Antibody Fv variants against a gammaproteobacterial exonuclease domain-containing protein

The starting design is an antibody Fv that sits on its target, an exonuclease domain-containing protein from Gammaproteobacteria, through CDR-H3 and all three light-chain CDRs.

Target: MRKHPCPAIIDIEASGFGAHSYPIEIGAVNARGDRYCALIQPQPDWTHWSEQAQRIHGIARELALNSGKPARQVCAELNQFLGAITCYSDAWTHDSPWLTRLFFAGRTNPSFHLSPIELIASEDQLLCWDETKQRLQQQLAIRRHRASGDAYLIQQTYLATRQLANCPTKVAERRAAGKGL

Starting design: VH: EVQLLESGGGLVQPGGSLRLSCAASGFTFSSREMSWVRQAPGKGLEWVSSISPSGGSTYYADSVKGRFTISRDNSKNTLYLQMNSLRAEDTAVYYCARHFGYLLESPKGLDVWGQGTTVTVSS VL: QAVLTQPASLSASPGASASLTCTLRSGFIVQFLIIYWYQQKPGSPPQYLLRYLSDAHKQQGSGVPSRFSGSKDASANAGILLISGLQSEDEADYYCMIEAFDILVFGGGTKLTVL

Predicted structure:
Amino acid sequence: MRKHPCPAIIDIEASGFGAHSYPIEIGAVNARGDRYCALIQPQPDWTHWSEQAQRIHGIARELALNSGKPARQVCAELNQFLGAITCYSDAWTHDSPWLTRLFFAGRTNPSFHLSPIELIASEDQLLCWDETKQRLQQQLAIRRHRASGDAYLIQQTYLATRQLANCPTKVAERRAAGKGL
Amino acid sequence: EVQLLESGGGLVQPGGSLRLSCAASGFTFSSREMSWVRQAPGKGLEWVSSISPSGGSTYYADSVKGRFTISRDNSKNTLYLQMNSLRAEDTAVYYCARHFGYLLESPKGLDVWGQGTTVTVSS
Amino acid sequence: QAVLTQPASLSASPGASASLTCTLRSGFIVQFLIIYWYQQKPGSPPQYLLRYLSDAHKQQGSGVPSRFSGSKDASANAGILLISGLQSEDEADYYCMIEAFDILVFGGGTKLTVL
Repeated sequence: MRKHPCPAIIDIEASGFGAHSYPIEIGAVNARGDRYCALIQPQPDWTHWSEQAQRIHGIARELALNSGKPARQVCAELNQFLGAITCYSDAWTHDSPWLTRLFFAGRTNPSFHLSPIELIASEDQLLCWDETKQRLQQQLAIRRHRASGDAYLIQQTYLATRQLANCPTKVAERRAAGKGL
Repeated sequence: EVQLLESGGGLVQPGGSLRLSCAASGFTFSSREMSWVRQAPGKGLEWVSSISPSGGSTYYADSVKGRFTISRDNSKNTLYLQMNSLRAEDTAVYYCARHFGYLLESPKGLDVWGQGTTVTVSS
Repeated sequence: QAVLTQPASLSASPGASASLTCTLRSGFIVQFLIIYWYQQKPGSPPQYLLRYLSDAHKQQGSGVPSRFSGSKDASANAGILLISGLQSEDEADYYCMIEAFDILVFGGGTKLTVL
């Protein structure tokens, strides 16, 4: 049986949640472990801002306005970095619409697809996903809520949960205890 | 085998209330997000409401916000829809449906549907 | 403007192929979405047919014949359900669906007639 080697991952930090929210930072990790990160200059009509979200990710709106890259440039760089592949997200319901806003604003056709990680992760992997992600964040000393660090964490979570799901004894022990993997 | 069985439909006057139930079996109910979808006579499918596996997050279509309440009892493997202030346009077959995903913010596609229960709102 | 547009009806001959489209309005990008397809016969609940993100990531519903397949036309910003080798039992209503920000949106449905 062949294992999926390393999924390419996207993660996005945004102005907040909701229909008016927009992306402010995008991070990606490819299958080789190379990293991409960009702060995105908000469009003039992107005015939504959550102070709670800022306290979490640590990015001030003024920093994105003054130091972010234009949306078209970020889109071109992402297409070059990812190519014509499928990329994955563990928060796809929000990352998909945020990525759409980026590419629409950048007037650029994406070269890649964005898939939920659920389409390559087994049920056993998904049941222990959050616990494993939390453990790995501590073990790897990753500062949460910055896009490229979170993208790397998600990639490592996929690999770690795959190892747990491939050990039948550990799966049986966790199921007997009423836990995932 | 996975099964979803709706009940509680019936005839009710405008302004009235009904409570729909959906009995689930054949899967770990508490691990799955659930939805209600309705279909008015001769019309298409309309999403009504969804609820997270724990019941901690609920979502509603604009057409039902403030009038309908989705809930679940994971100890009884049962999904509910409390429908208040019913209107003629709420007349429909109501389906219980199960989502694919397990993760918070997972894809919310519907993989299993019940047989439906009919709600008729008329004088 | 509707988020998803499907033609109201489509006719095709037994043994032929039918291509059912589900077009996203401006502001959506089909490459970033999973398109779900449902079949509904008169008097019956909808049934899950398949979902399609890409050829690498697609999933057929249990018991759904392989003559049903999904695809996308990126230039038209559309999902496509292809039914090959049409049979009389394929006569049904077909709905596409997408999700965004925790809401679900169905297309208006296509009534497929096999003549």

Numbering is sequential along each chain, not by an antibody scheme. Every structure and binding effect here is predicted by computation, not measured.

Heavy-chain Tyr102 and Leu103 lie against the target helix around Leu126. Light-chain Phe32 nestles among target Leu99, Thr100, Phe103, Pro110 and Phe112, while light-chain Phe101 meets target His94, Pro97 and Trp98. CDR-L2 covers the target strand from His113 to Ser115. Each mutant is compared with the parent, the best design so far.

1. Light-chain alanine 100 to phenylalanine changes a CDR-L3 residue with no consistent target contact. The mutation is predicted to be strongly advantageous, and this mutant becomes the parent. The ring rests on target Pro97 and Thr100, probably burying helix surface that a methyl group cannot reach.

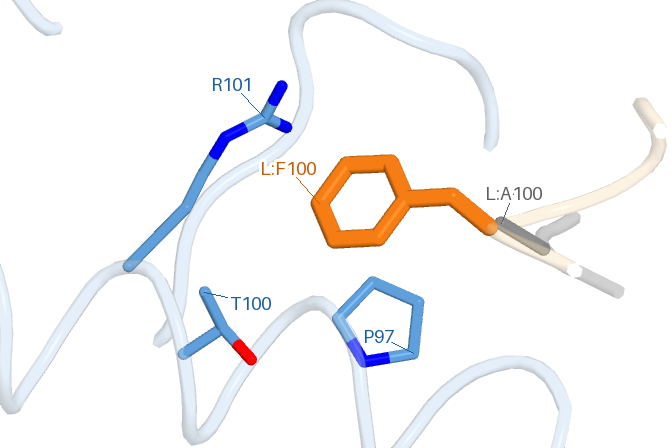
Light-chain alanine 100 to phenylalanine, with the old side chain gray, the new one orange, and target Pro97, Thr100 and Arg101 blue. Only one of the repeated predictions is pictured each time, with dashes for its possible hydrogen bonds; the description keeps to bonds found in a majority of the models.

2. This mutant combines light-chain serine 26 to arginine, phenylalanine 28 to methionine and isoleucine 34 to proline, all in CDR-L1. The first two positions graze target Phe104 and Thr100 respectively, while Ile34 lies against target Trp92 and Pro116. The set is predicted to be damaging, so the parent stays. Arg26 and Met28 remain peripheral, and Pro34 loses target Pro116. Proline may cost packing or distort the backbone, but its effect is not isolated.

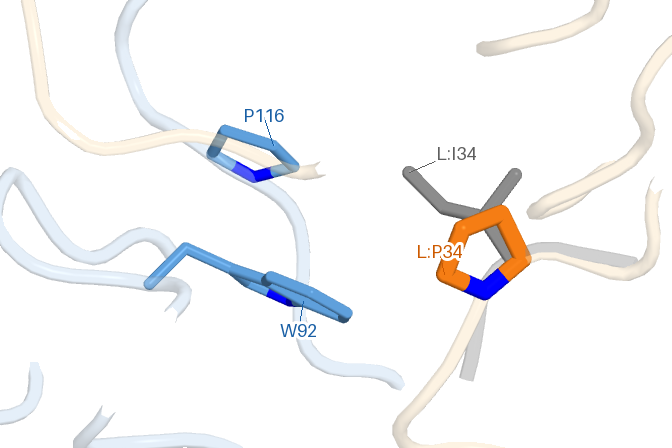
Light-chain isoleucine 34 to proline, with target Trp92 and Pro116.

3. Light-chain leucine 53 to asparagine replaces a CDR-L2 side chain resting on target Leu114 and Ser115. The prediction is that it is tolerated, leaving the parent in place. Asn53 hydrogen-bonds to the backbone of target Leu114, which plausibly offsets the lost packing.

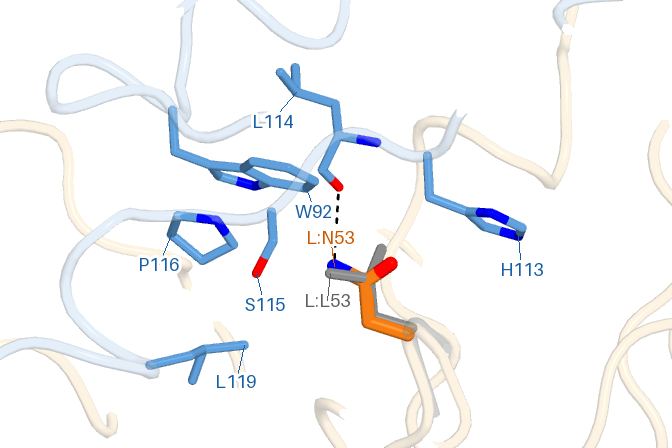
Light-chain leucine 53 to asparagine, near target Leu114 and Ser115.

4. Light-chain glutamine 31 to histidine, isoleucine 34 to proline and phenylalanine 100 to aspartate come together. In the parent, Gln31 touches target Pro110 and His113, Ile34 meets Trp92 and Pro116, and Phe100 covers Pro97 and Thr100. The combination is predicted to be severely damaging and is dropped. The mutant cannot be placed reliably on the target, so no contacts are available to explain the result.

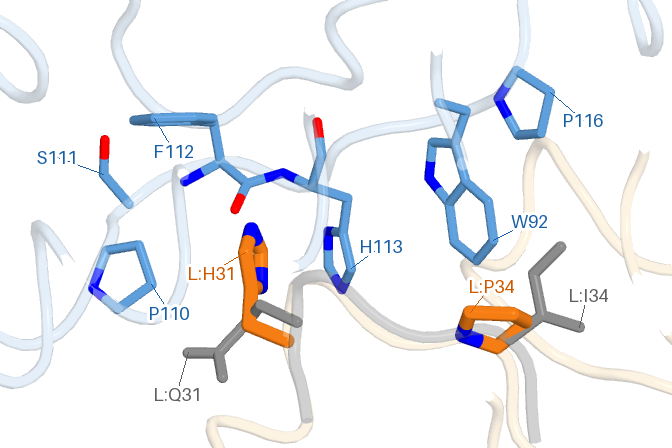
Light-chain glutamine 31 to histidine and isoleucine 34 to proline, overlaid on the parent's pose beside target Trp92, Pro110, His113 and Pro116.

5. The mutations are light-chain leucine 53 to asparagine, serine 54 to threonine and glutamate 99 to isoleucine. Leu53 and Ser54 line the target strand from His113 to Ser115, while Glu99 in CDR-L3 brushes target Trp92 and Thr93. Predicted to be advantageous, this mutant becomes the parent. Asn53 hydrogen-bonds to target Ser115 and the Leu114 backbone, Thr54 stays on target His113, and Ile99 only skims Trp92. Since Asn53 alone is neutral, the gain probably involves the other mutations, perhaps through removal of a charge near the tryptophan.

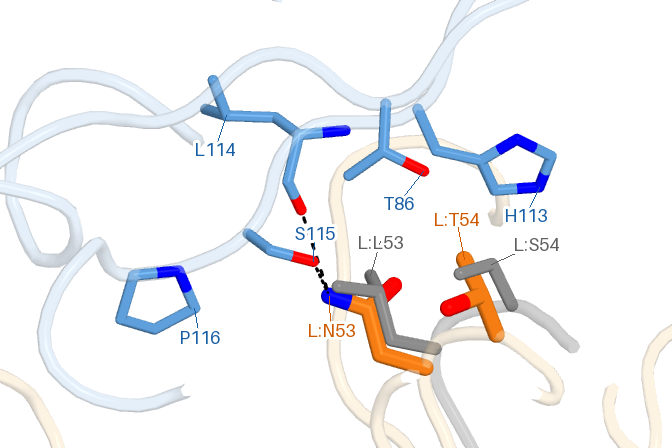
Light-chain leucine 53 to asparagine and serine 54 to threonine, with target His113, Leu114 and Ser115.

6. Heavy-chain leucine 104 to isoleucine alters a CDR-H3 residue touching target Leu126 and Trp129. It is predicted to be tolerated but is not carried forward. Isoleucine keeps both contacts, suggesting that either hydrophobic shape fits. Light-chain Asn53 loses its hydrogen bond to target Ser115 without evident cost.

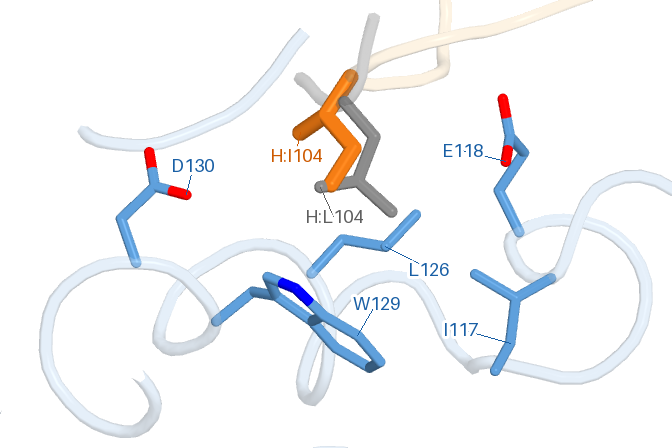
Heavy-chain leucine 104 to isoleucine, beside target Leu126 and Trp129.

7. Light-chain aspartate 102 to leucine changes a CDR-L3 residue in marginal contact with target Thr93 and His94. The predicted effect is severely damaging, and the parent stands. Leucine settles against both target residues, so the contacts do not explain the loss. Aspartate may support the loop's shape or suit these polar surroundings better.

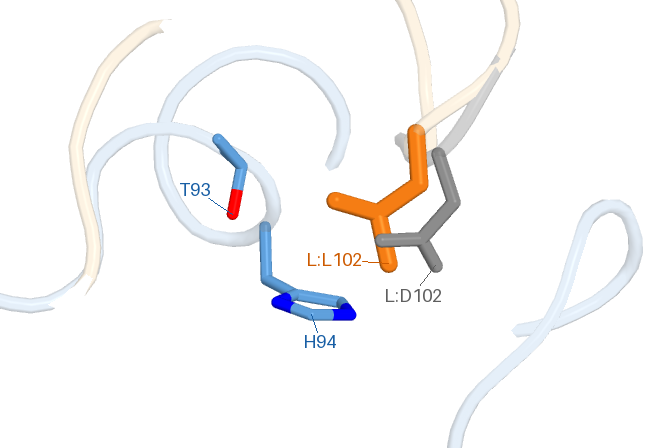
Light-chain aspartate 102 to leucine, with target Thr93 and His94.

8. Heavy-chain proline 107 to leucine replaces a CDR-H3 residue lying against target Trp92. The mutation is predicted to be advantageous and joins the parent. Leu107 meets target Leu119 instead, while heavy-chain Leu103 gains target Glu123 and heavy-chain Leu104 loses Trp129. The benefit may come from the hydrophobic pairing of two leucines, from the loop resettling without proline, or both.

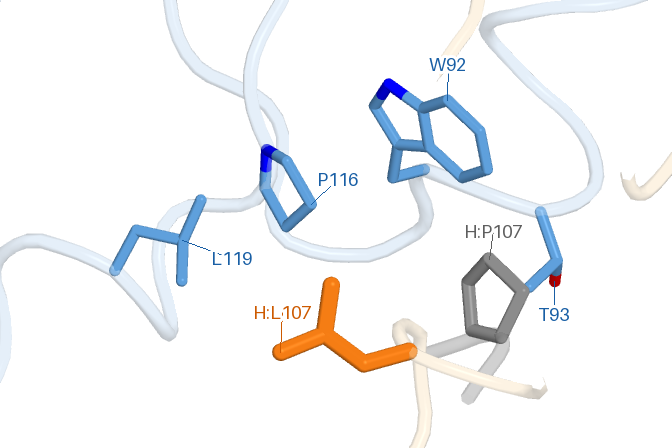
Heavy-chain proline 107 to leucine, among target Trp92, Pro116 and Leu119.

9. Light-chain phenylalanine 100 to tyrosine adds a hydroxyl to the ring covering target Pro97 and Thr100. This is predicted to be tolerated, and the parent keeps phenylalanine. Tyrosine retains only the Pro97 contact, suggesting that an aromatic face against that proline is what matters most here.

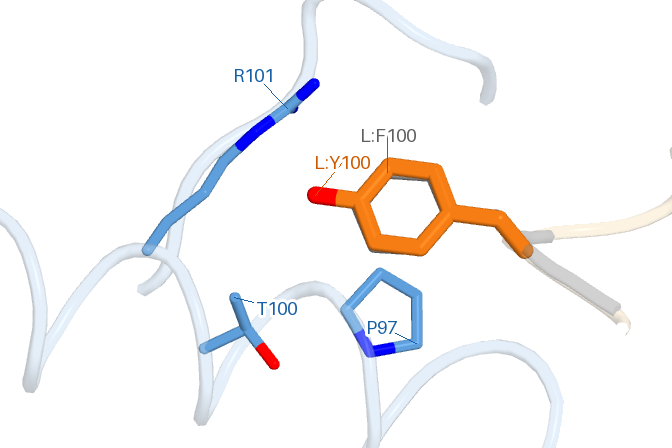
Light-chain phenylalanine 100 to tyrosine, with target Pro97, Thr100 and Arg101.

10. This mutant carries light-chain serine 26 to phenylalanine, glycine 27 to tyrosine and phenylalanine 100 to isoleucine. Ser26 and Gly27 lightly touch target Phe104, Gly27 also grazes Thr100, and Phe100 sits on target Pro97 and Thr100. Together they are predicted to be damaging and are not kept. Both new rings reach target Phe104, but Ile100 makes no lasting contact. The added peripheral packing apparently fails to make up for the missing ring, although the effects cannot be separated.

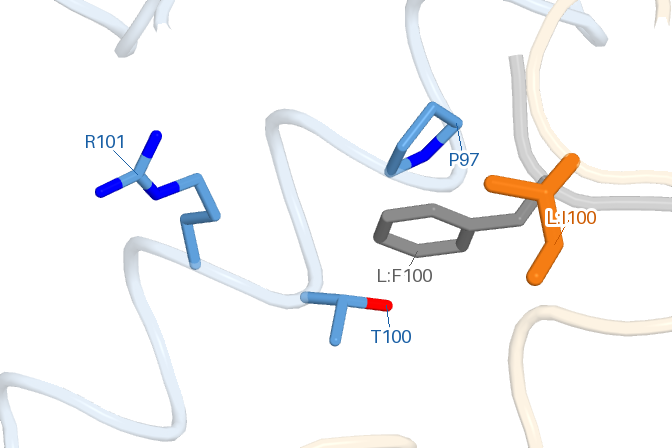
Light-chain phenylalanine 100 to isoleucine, with target Pro97, Thr100 and Arg101.

11. Heavy-chain threonine 28 to asparagine changes a CDR-H1 residue that brushes Gly180 and Leu181 at the target's C-terminus. The predicted effect is neutral, and the parent is unchanged. Asparagine has no consistent contact, so the original touch probably contributes little.

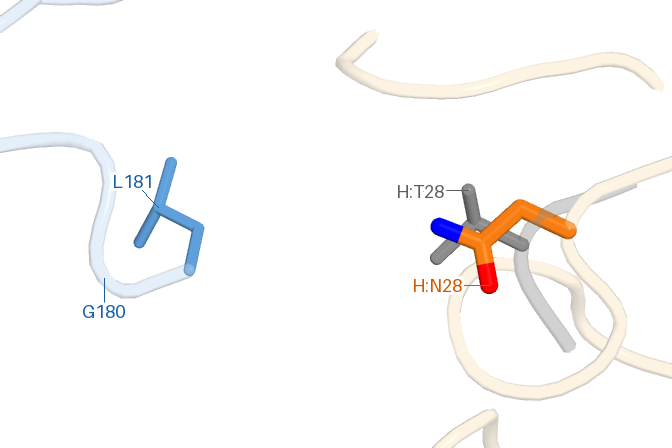
Heavy-chain threonine 28 to asparagine, with target Gly180 and Leu181.

12. Light-chain glutamine 31 to histidine, isoleucine 34 to proline and phenylalanine 100 to aspartate are now applied to the current parent. The old residues contact the target as described for mutant 4, and Gln31 also shares a backbone hydrogen bond with target Leu114. The trio is again predicted to be severely damaging and is discarded. His31 hydrogen-bonds to target His113 and the Phe112 backbone but lacks the Leu114 bond. Pro34 loses target Pro116, and Asp100 only skims target Ala19, Pro97 and Arg101. Lost nonpolar packing likely outweighs the new hydrogen bonds.

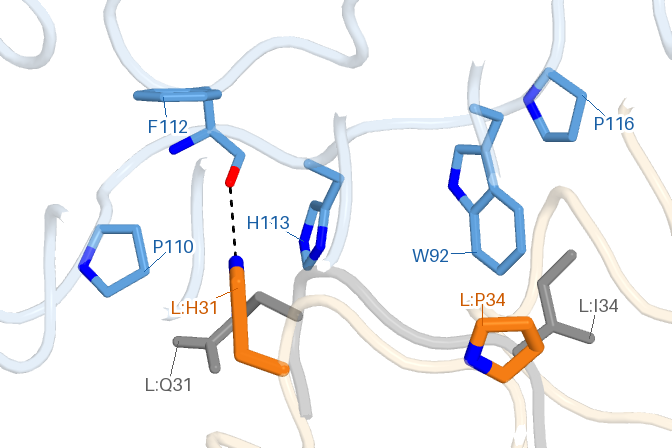
Light-chain glutamine 31 to histidine and isoleucine 34 to proline, with target Trp92, Phe112, His113 and Pro116.

13. Heavy-chain threonine 28 to phenylalanine enlarges the residue grazing target Gly180 and Leu181. It is predicted to be tolerated, and the parent remains. The ring reaches target Ala177, but packing against this possibly mobile tail seems to add little.

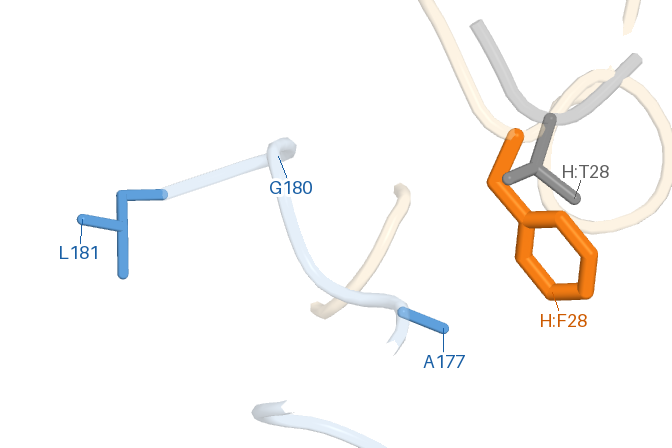
Heavy-chain threonine 28 to phenylalanine, near target Ala177, Gly180 and Leu181.

14. Heavy-chain serine 106 to asparagine alters a CDR-H3 residue that touches target Trp92 and Pro116 and hydrogen-bonds to Glu118. Predicted binding is essentially unchanged, so serine stays. Asparagine preserves those contacts and adds others, including hydrogen bonds to the target backbone at Asp90, Trp92 and Thr93. The cost of stripping water from these polar groups may cancel the gain.

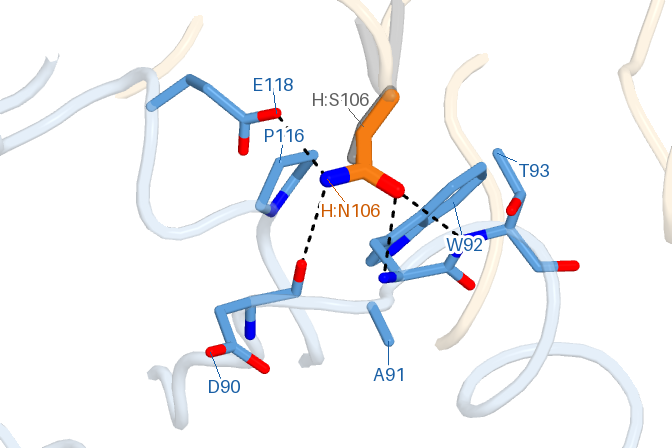
Heavy-chain serine 106 to asparagine, among target Asp90, Trp92, Thr93 and Glu118.

The best design overall is mutant 8. It carries heavy-chain Leu107 and light-chain Asn53, Thr54, Ile99 and Phe100. Its interface is modelled with confidence, and its predicted binding is far better than that of the starting design.

Final design: VH: EVQLLESGGGLVQPGGSLRLSCAASGFTFSSREMSWVRQAPGKGLEWVSSISPSGGSTYYADSVKGRFTISRDNSKNTLYLQMNSLRAEDTAVYYCARHFGYLLESLKGLDVWGQGTTVTVSS VL: QAVLTQPASLSASPGASASLTCTLRSGFIVQFLIIYWYQQKPGSPPQYLLRYNTDAHKQQGSGVPSRFSGSKDASANAGILLISGLQSEDEADYYCMIIFFDILVFGGGTKLTVL

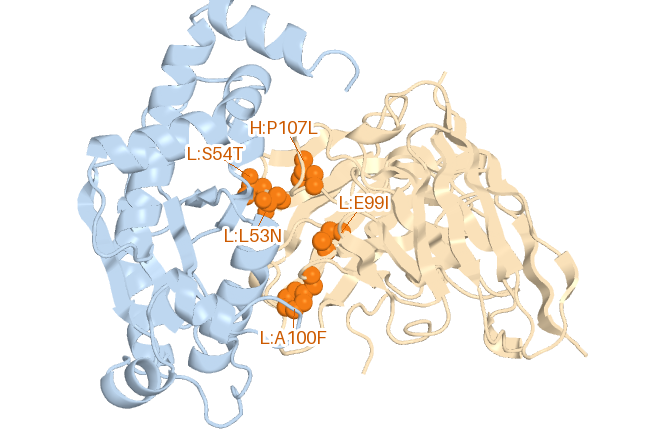
The final complex, with the target pale blue, the binder pale orange and side chains that differ from the start as orange spheres.

Against this target, the predictions favor aromatic coverage of the helix around Pro97 and Thr100. Light-chain position 100 does best with phenylalanine or tyrosine, alongside light-chain Phe32 and Phe101, which pack broadly but are never varied. Hydrophobic side chains also suit heavy-chain 107, with leucine against target Leu119, and heavy-chain 104, with leucine or isoleucine. Serine or asparagine at heavy-chain 106 supplies hydrogen bonds to target Glu118. Light-chain Asn53 and Thr54, along the target strand, are favored as a set with light-chain Ile99.

The predictions disfavor leucine in place of light-chain Asp102, as well as combinations that remove the ring at light-chain 100 or put proline in place of light-chain Ile34, which bridges target Trp92 and Pro116. Extra contact with the target's C-terminal tail brings no predicted benefit.